An exposed β-strand poses a double chemical problem for a binder: its backbone needs hydrogen-bond partners, while its aromatic and aliphatic side chains need cover from water. The site studied here, on a plasmid stabilization protein from Candidatus Magasanikbacteria, combined such a strand with neighbouring strands and a helix. The binder was a nanobody. All structures came from a model, and all effects on binding were predicted from them rather than measured.

Target sequence: MHIFFHRVYLKRFHRLSPFIKRLTERTIQIFKENPFDPRLHNHVLHGSMNGRRAISVTHEVRIIFEEKDSHTIILFLDIGRHDQVY

Starting nanobody: QVQLVESGGGSVQAGGSLRLSCVASGDISRIAMVGWFRQAPGKEREGVAALNLYDGSTYYADSVKGRFTVSLDNAKNTVYLQMNSLKPEDTALYYCAASDYVYFGGIPPEIMQYWGQGTQVTVSA

Co-folded model of the target and the binder:
């Protein structure tokens, strides 16, 4: 599994509080161990976000991502609160 | 669209030096990572060096470490590859590439999105 980070993701991650940054790093570690861990709430997105997925860092903060090559390549596209990423 | 144009290739004797340039134009604010790749005749394209524009980290292939240096001139939107102590095995077509994505594991494997035309480097024994 190779995880790539889009510039938009990195810009928005940089602006997060130190607490949320730490939770995000833990969330990514859980994802690397098992992308389908129940704590992640990994689910497909629809409509304008079709082809993308989301996982939860908190109840409000999401990571938006895509998968390529049968989960070999993971593209983290965006991070933020629901009203900021959808 | 991002356009990349390489220059600075040529012929040099072993032990010599060359500096390659890669000028970026277009929507360059979207670029998060740049790299240099090379392909010798009959071989697969290989990563040579990369620069992470998010944190300034640099990465090098073991075969060039200590001899090559990647750097950036923000004012000119230009990435350089300084190649010192050149060897005949460095002979290849050298490509500049860029991506909207960052890879923290080293030189990006396969998702570079923008490619230059290539510039030939030939090192004589």
């Amino acid at each position: 599994m190779h995880i790539f980070f889009h510039r938009v993701y990195l810009k928005r991650f940089h602006r997060l509080s130190p607490f949320i940054k730490r939770l995000t790093e833990r969330t990514i570690q859980i994802f690397k161990e098992n992308p389908f861990d129940p704590r992640l709430h990994n689910h497909v997105l629809h409509g304008s976000m079709n082809g993308r997925r989301a996982i939860s860092v908190t109840h409000e903060v999401r990571i938006i991502f895509e998968e390529k090559d049968s989960h070999t390549i993971i593209l983290f596209l965006d991070i933020g609160r629901h009203d900021q990423v959808y | 669209q991002v356009q990349l144009v390489e220059s600075g290739g040529g012929s040099v004797q072993a032990g010599g030096s060359l500096r390659l340039s890669c000028v970026a134009s277009g929507d360059i604010s979207r670029i998060a990572m740049v790299g240099w790749f090379r392909q010798a005749p009959g071989k697969e394209r290989e990563g040579v060096a990369a620069l992470n524009l998010y944190d300034g980290s640099t990465y090098y292939a073991d075969s060039v470490k200590g001899r090559f240096t990647v750097s950036l001139d923000n004012a000119k939107n230009t990435v350089y590859l300084q190649m010192n102590s050149l060897k005949p095995e460095d002979t290849a077509l050298y490509y500049c590439a860029a991506s909207d994505y960052v890879y923290f594991g080293g030189i990006p494997p396969e998702i570079m999105q923008y490619w230059g035309q290539g510039t030939q480097v030939t090192v004589s024994a």

Residues were numbered sequentially along each chain, not by an antibody scheme. At the start, the binder's CDR3 loop supplied most of the interface. Its Asp100 and Val102 formed backbone-to-backbone hydrogen bonds with target Arg7 and Phe5, respectively, and its Tyr101 lay against target Phe4, Phe5, His6, Leu75 and Leu77. Binder Tyr103, Pro109 and Ile111 also gathered around target Phe4.

The CDR3 mutant Y103W/F104I ranked far lower than the starting design. Tyr103 had hydrogen-bonded to target His2 and rested against His2 and Phe4, while Phe104 had covered target Phe5 and Leu10. The model could not place the mutant reliably. Loss of either the tyrosine hydroxyl or the phenylalanine ring may have contributed.

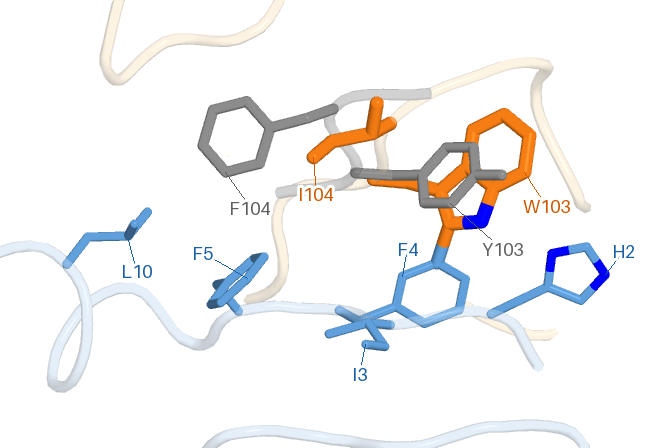
Y103W/F104I near target His2, Phe4, Phe5 and Leu10, with old side chains in gray, new ones in orange and target residues in blue. In every panel, a dashed line is a polar contact in that particular model; only those that persist from model to model count as bonds in the text.

With A32W/Y101F/V102Y, predicted affinity fell sharply. Ala32 in CDR1 had only grazed target Arg7, and Val102 had sat against target Leu10. Both became large aromatics as Tyr101 lost its hydroxyl. Crowding was a possible cause, but no dependable binding geometry emerged to test that idea.

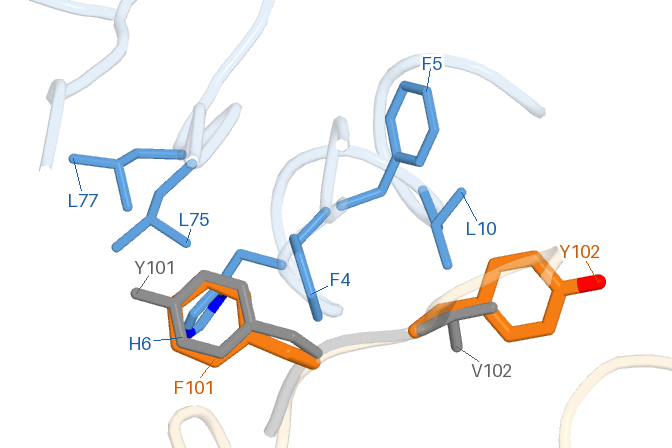
Y101F/V102Y beside target Phe4, Phe5, His6, Leu10, Leu75 and Leu77.

Y101T/V102T came out far behind the starting design in the prediction. Threonine is too short to span the hydrophobic patch that Tyr101 had covered, and at position 102 it would bring a hydroxyl toward target Leu10. Either could have been costly, although the mutant's placement was too uncertain to tell.

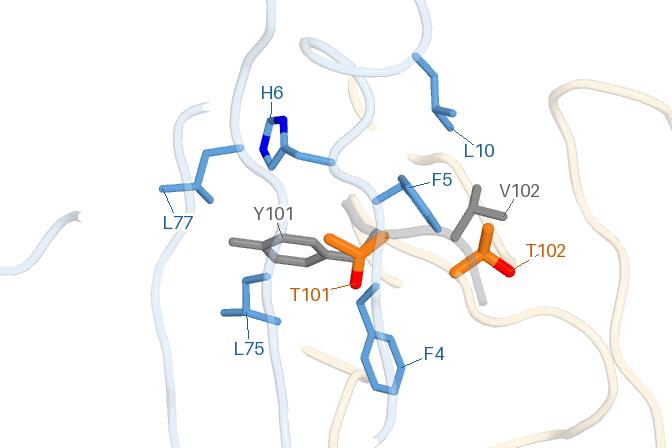
Y101T/V102T laid onto the earlier design's pose, near target Phe4, Phe5, His6 and Leu10.

S29A/Y101W/Y103D was much less likely to bind, by the model. Ser29 in CDR1 had scarcely reached target Arg7, whereas both tyrosines had been central. A bulkier ring at 101 and a carboxylate beside target Phe4 plausibly fitted poorly, but the model settled on no clear arrangement.

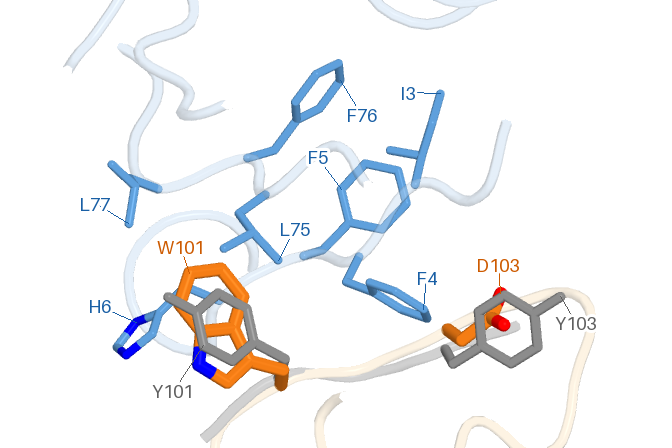
Y101W/Y103D with target Phe4, Phe5, His6, Leu75 and Leu77.

A32E/Y101F/Q113E left predicted affinity about the same and was not kept. Binder Phe101 touched the same target residues as the tyrosine, suggesting that the ring mattered more than its hydroxyl. In CDR1, Glu32 now leaned on target Arg7, and Arg30 gained a backbone hydrogen bond to it. Position 113 in CDR3 made no lasting contact either way.

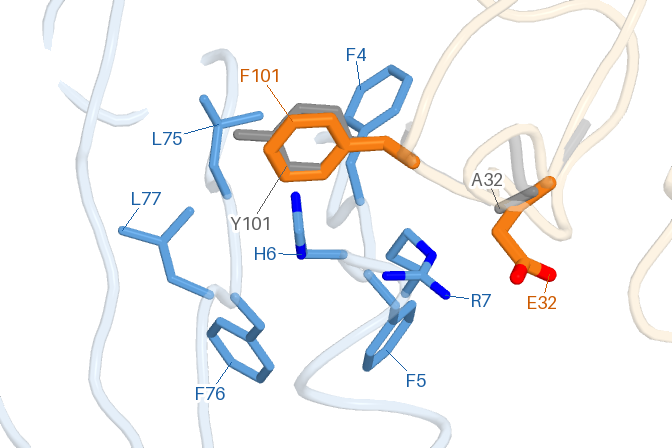
Y101F/A32E among target Phe4, Phe5, His6, Arg7, Leu75 and Leu77.

For S29Q/Y54Q/D100Y, predicted affinity was lower than for the starting design. Binder Gln29 gained a backbone hydrogen bond to target Arg7, and Tyr100 kept the main-chain bond that aspartate had made. In CDR2, Gln54 still met target Leu10, but a polar amide may have covered that leucine less well than a ring.

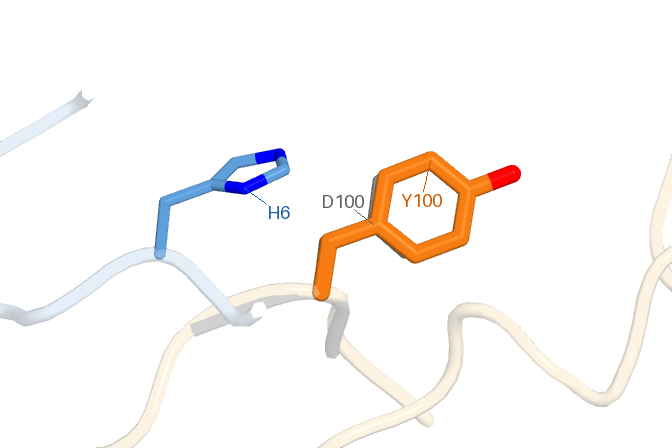
D100Y next to target His6.

R30F/Y54N ranked lower than the starting design. In CDR1, position 30 went from brushing target Arg7 to resting on target Val8, and Ile31 gained a backbone hydrogen bond to target Arg7. Binder Asn54 remained against target Leu10. The result again fitted a preference for a ring at 54, though neither amide was tested alone.

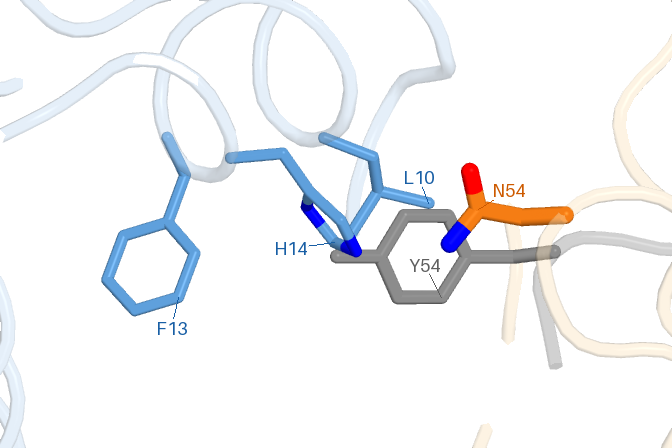
Y54N facing target Leu10, Phe13 and His14.

Predicted affinity fell steeply with S29E/Y101I/I111M. The mutant added a charge near target Arg7, replaced the broad Tyr101 ring with a branched chain, and put flexible methionine where Ile111 had met target Phe4. No trustworthy complex was obtained, so the missing ring remained only a plausible explanation.

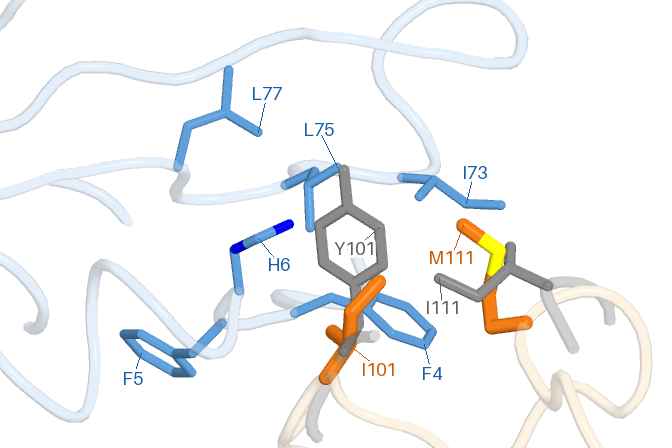
Y101I/I111M near target Phe4, Phe5, His6, Ile73, Leu75 and Leu77.

The CDR3 mutant D100S/V102Y/P109M ranked about level with the starting design, which was retained. The backbone bonds at 100 and 102 survived, as main-chain bonds often do, and Tyr102 spread across target Phe5, Arg7 and Leu10. Met109 lost the proline's contact with target Phe4, while binder Glu110 gained one. Gains and losses may have cancelled, but tyrosine at 102 could evidently be accommodated in this setting.

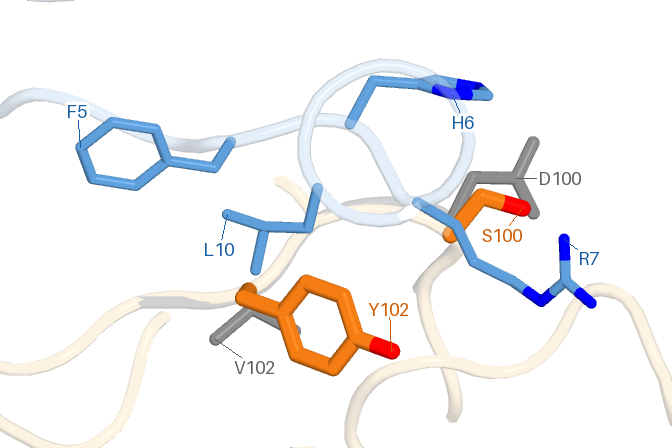
V102Y/D100S alongside target Phe5, His6, Arg7 and Leu10.

With S57A/I111F, predicted affinity rose, and this mutant became the best design so far. Where Ile111 had touched only target Phe4, the larger Phe111 also reached target Lys68, Ile73 and Leu75. Position 57 in CDR2 had no stable contact before or after, so the wider packing was the likelier cause. Binder Asp100 meanwhile lost its backbone bond to target Arg7.

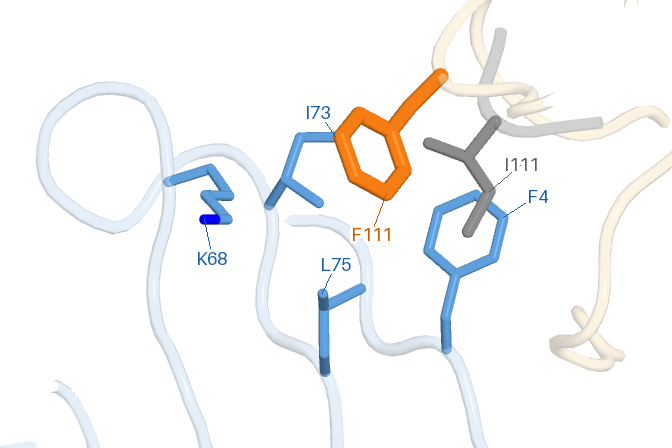
I111F with target Phe4, Lys68, Ile73 and Leu75.

D100N/P109S, made on that new background, came out behind it in the prediction. Binder Asn100 restored the backbone bond to target Arg7, and Ser29 gained one too. However, Pro109 had by then been lying against target His2, Phe4 and Ile73, and serine held none of these. Binder Phe111 also left target Lys68 and Ile73, and Tyr54 left target His14. The rigid proline may have helped to shape the loop.

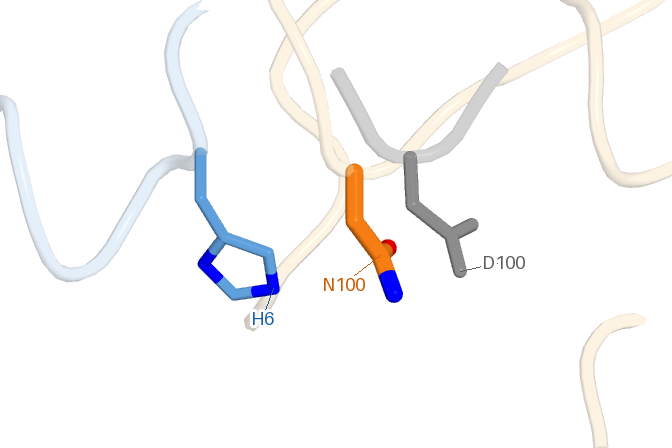
D100N beside target His6.

P108H/E110R/F111I, all in CDR3, ranked higher and became the best design so far, with S57A carried along. His108 touched target His2 as well as the Phe4 that proline had met. Glu110 had lacked a lasting contact in the parent, whereas Arg110 formed a salt bridge with target Asp69 and lay along Ile73. Binder Asp100 also regained its backbone bond. Together these gains apparently outweighed the retreat of position 111 to target Phe4 alone, and the loss of contacts from Tyr54 to target His14 and from Pro109 to target His2.

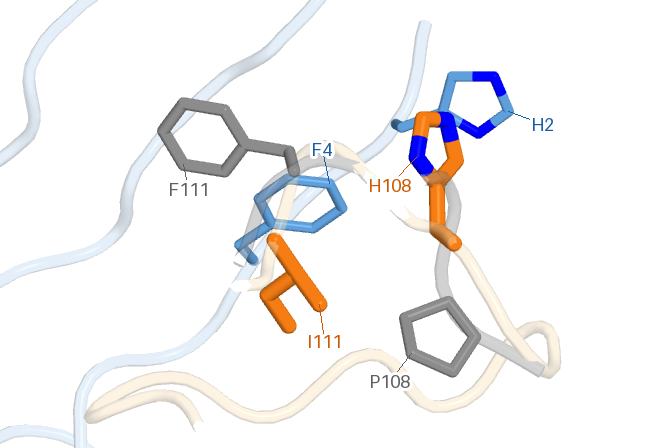
F111I/P108H near target His2 and Phe4, with the old binder laid onto the new pose.

Against this design, A32E/H108T/R110M had lower predicted affinity. Binder Glu32 gained a salt bridge with target Arg7, but Met110 abandoned target Asp69 and Ile73 for His2 and Phe4, and Thr108 kept only target Phe4. Binder Tyr103 also lost its hydrogen bond to target His2, and Phe104 came away from target Leu10. The new ion pair seemingly could not offset these CDR3 losses.

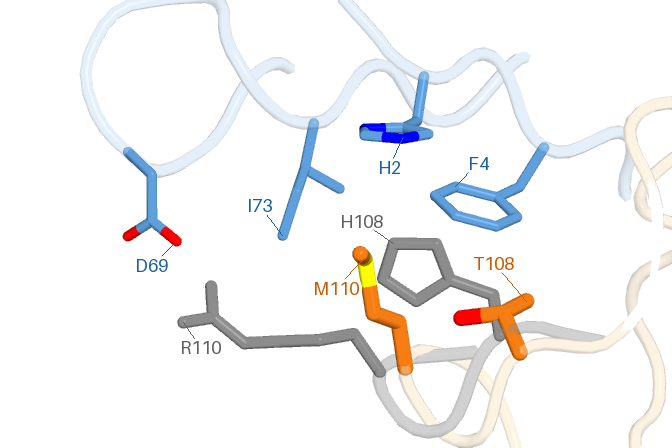
R110M/H108T among target His2, Phe4, Asp69 and Ile73.

Y103A/F104I ranked far below the best design so far. It removed the rings that had covered target His2, Phe4, Phe5 and Leu10, along with the hydroxyl bonded to His2, and the model found no convincing complex. Because F104I was again paired with a change at 103, its own cost stayed unknown.

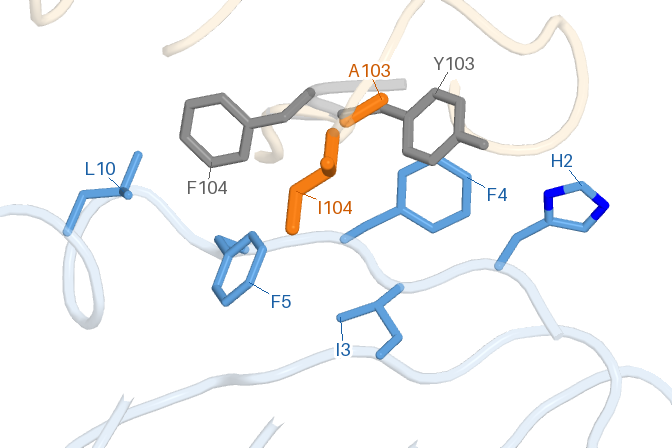
Y103A/F104I beside target His2, Phe4, Phe5 and Leu10.

S29D/R110E was less likely to bind, by the model. Binder Asp29 kept the serine's backbone bond to target Arg7, and Glu110 still lay on target Ile73, but the salt bridge to target Asp69 was gone. With the other contacts preserved, charge reversal near that aspartate was the most probable explanation.

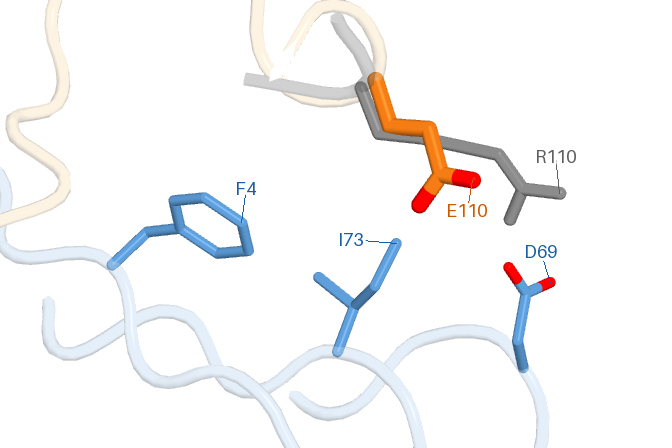
R110E with target Phe4, Asp69 and Ile73.

I31E/Y101M/V102I came out far behind in the prediction. Binder Met101 and Ile102 kept their predecessors' partners, and position 31 in CDR1 still only skimmed target Arg7. Binder His108 lost target His2, while Arg30 and Asp100 gained hydrogen bonds to target Arg7 and His6, respectively. These contacts did not explain so large a drop, although methionine may have filled the patch less snugly than a flat ring.

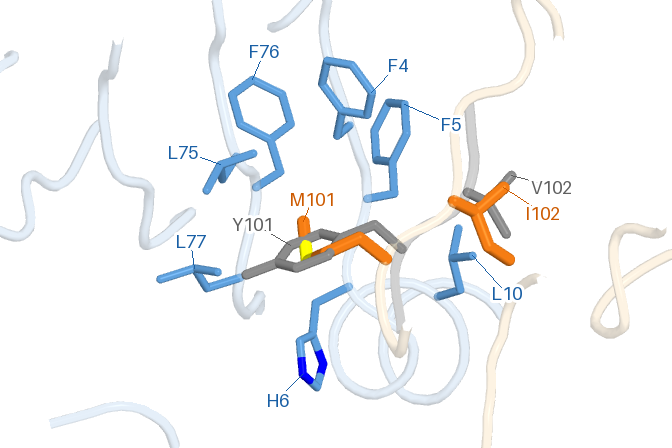
Y101M/V102I near target Phe4, Phe5, His6, Leu10, Leu75 and Leu77.

Predicted affinity was essentially unchanged by S29A/D100E, which was not carried forward. The longer Glu100 reached target His6, touching it and forming a hydrogen bond, while keeping its backbone bond to target Arg7. Binder Ala29 lost the serine's bond to that arginine, so the effects may have balanced.

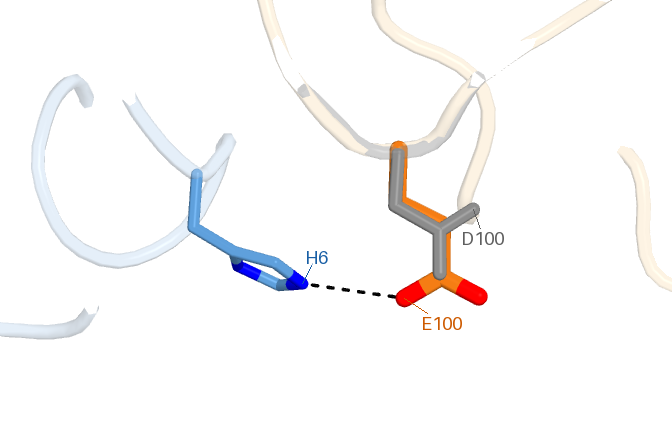
D100E next to target His6.

Y103F/I111M ranked far lower than the best design so far. Without the hydroxyl, binder Phe103 stayed on target Phe4 but neither bonded to nor touched His2. Met111 added target Leu75 to its Phe4 contact, while binder Arg110 slipped off target Ile73. The lost hold on His2 was a likely cause, though the methionine could have contributed.

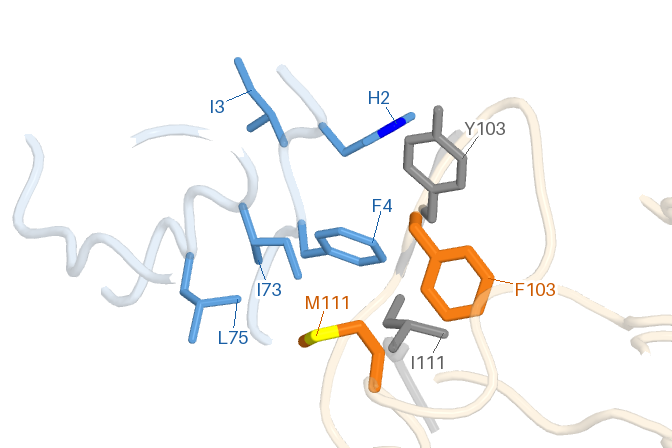
Y103F/I111M alongside target His2, Phe4, Ile73 and Leu75.

The best design overall carried S57A/P108H/E110R, with position 111 returned to isoleucine. Its predicted affinity was far higher than that of the starting nanobody, and its interface was modelled with confidence.

Final nanobody: QVQLVESGGGSVQAGGSLRLSCVASGDISRIAMVGWFRQAPGKEREGVAALNLYDGATYYADSVKGRFTVSLDNAKNTVYLQMNSLKPEDTALYYCAASDYVYFGGIHPRIMQYWGQGTQVTVSA

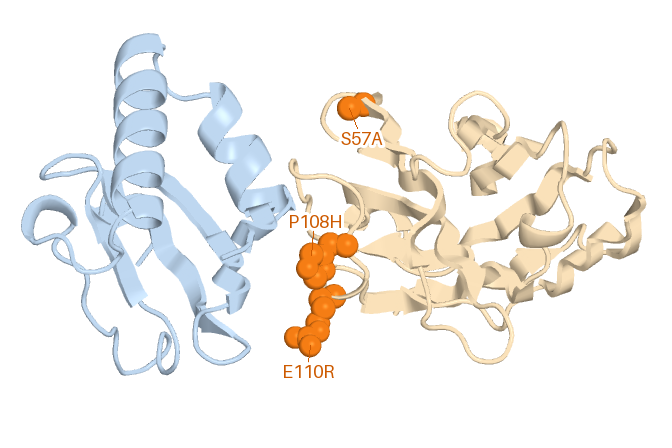
The whole final complex, with the target in pale blue, the binder in pale orange and the side chains that differ from the start as orange spheres.

Overall, the predictions favored a CDR3 that paired its backbone with target Arg7 and Phe5 through positions 100 and 102, where some side-chain variation was tolerated, and covered the adjoining surface with rings. They favored tyrosine or phenylalanine at 101, tyrosine at 103 for its hydrogen bond to target His2, and retention of Phe104 and the CDR2 residue Tyr54 over target Leu10. Further along CDR3, the preferred combination was His108, Pro109 and Ile111 near target Phe4, with a long, positively charged side chain at 110 to meet target Asp69.

The changes to avoid, by the model, were non-aromatic residues at 101, replacement of Tyr103, amides at 54 and loss of the positive charge at 110. Extra polar contacts from CDR1 to target Arg7 did not rescue mutants carrying such changes. Since every mutant combined several changes, each of these preferences remained an inference.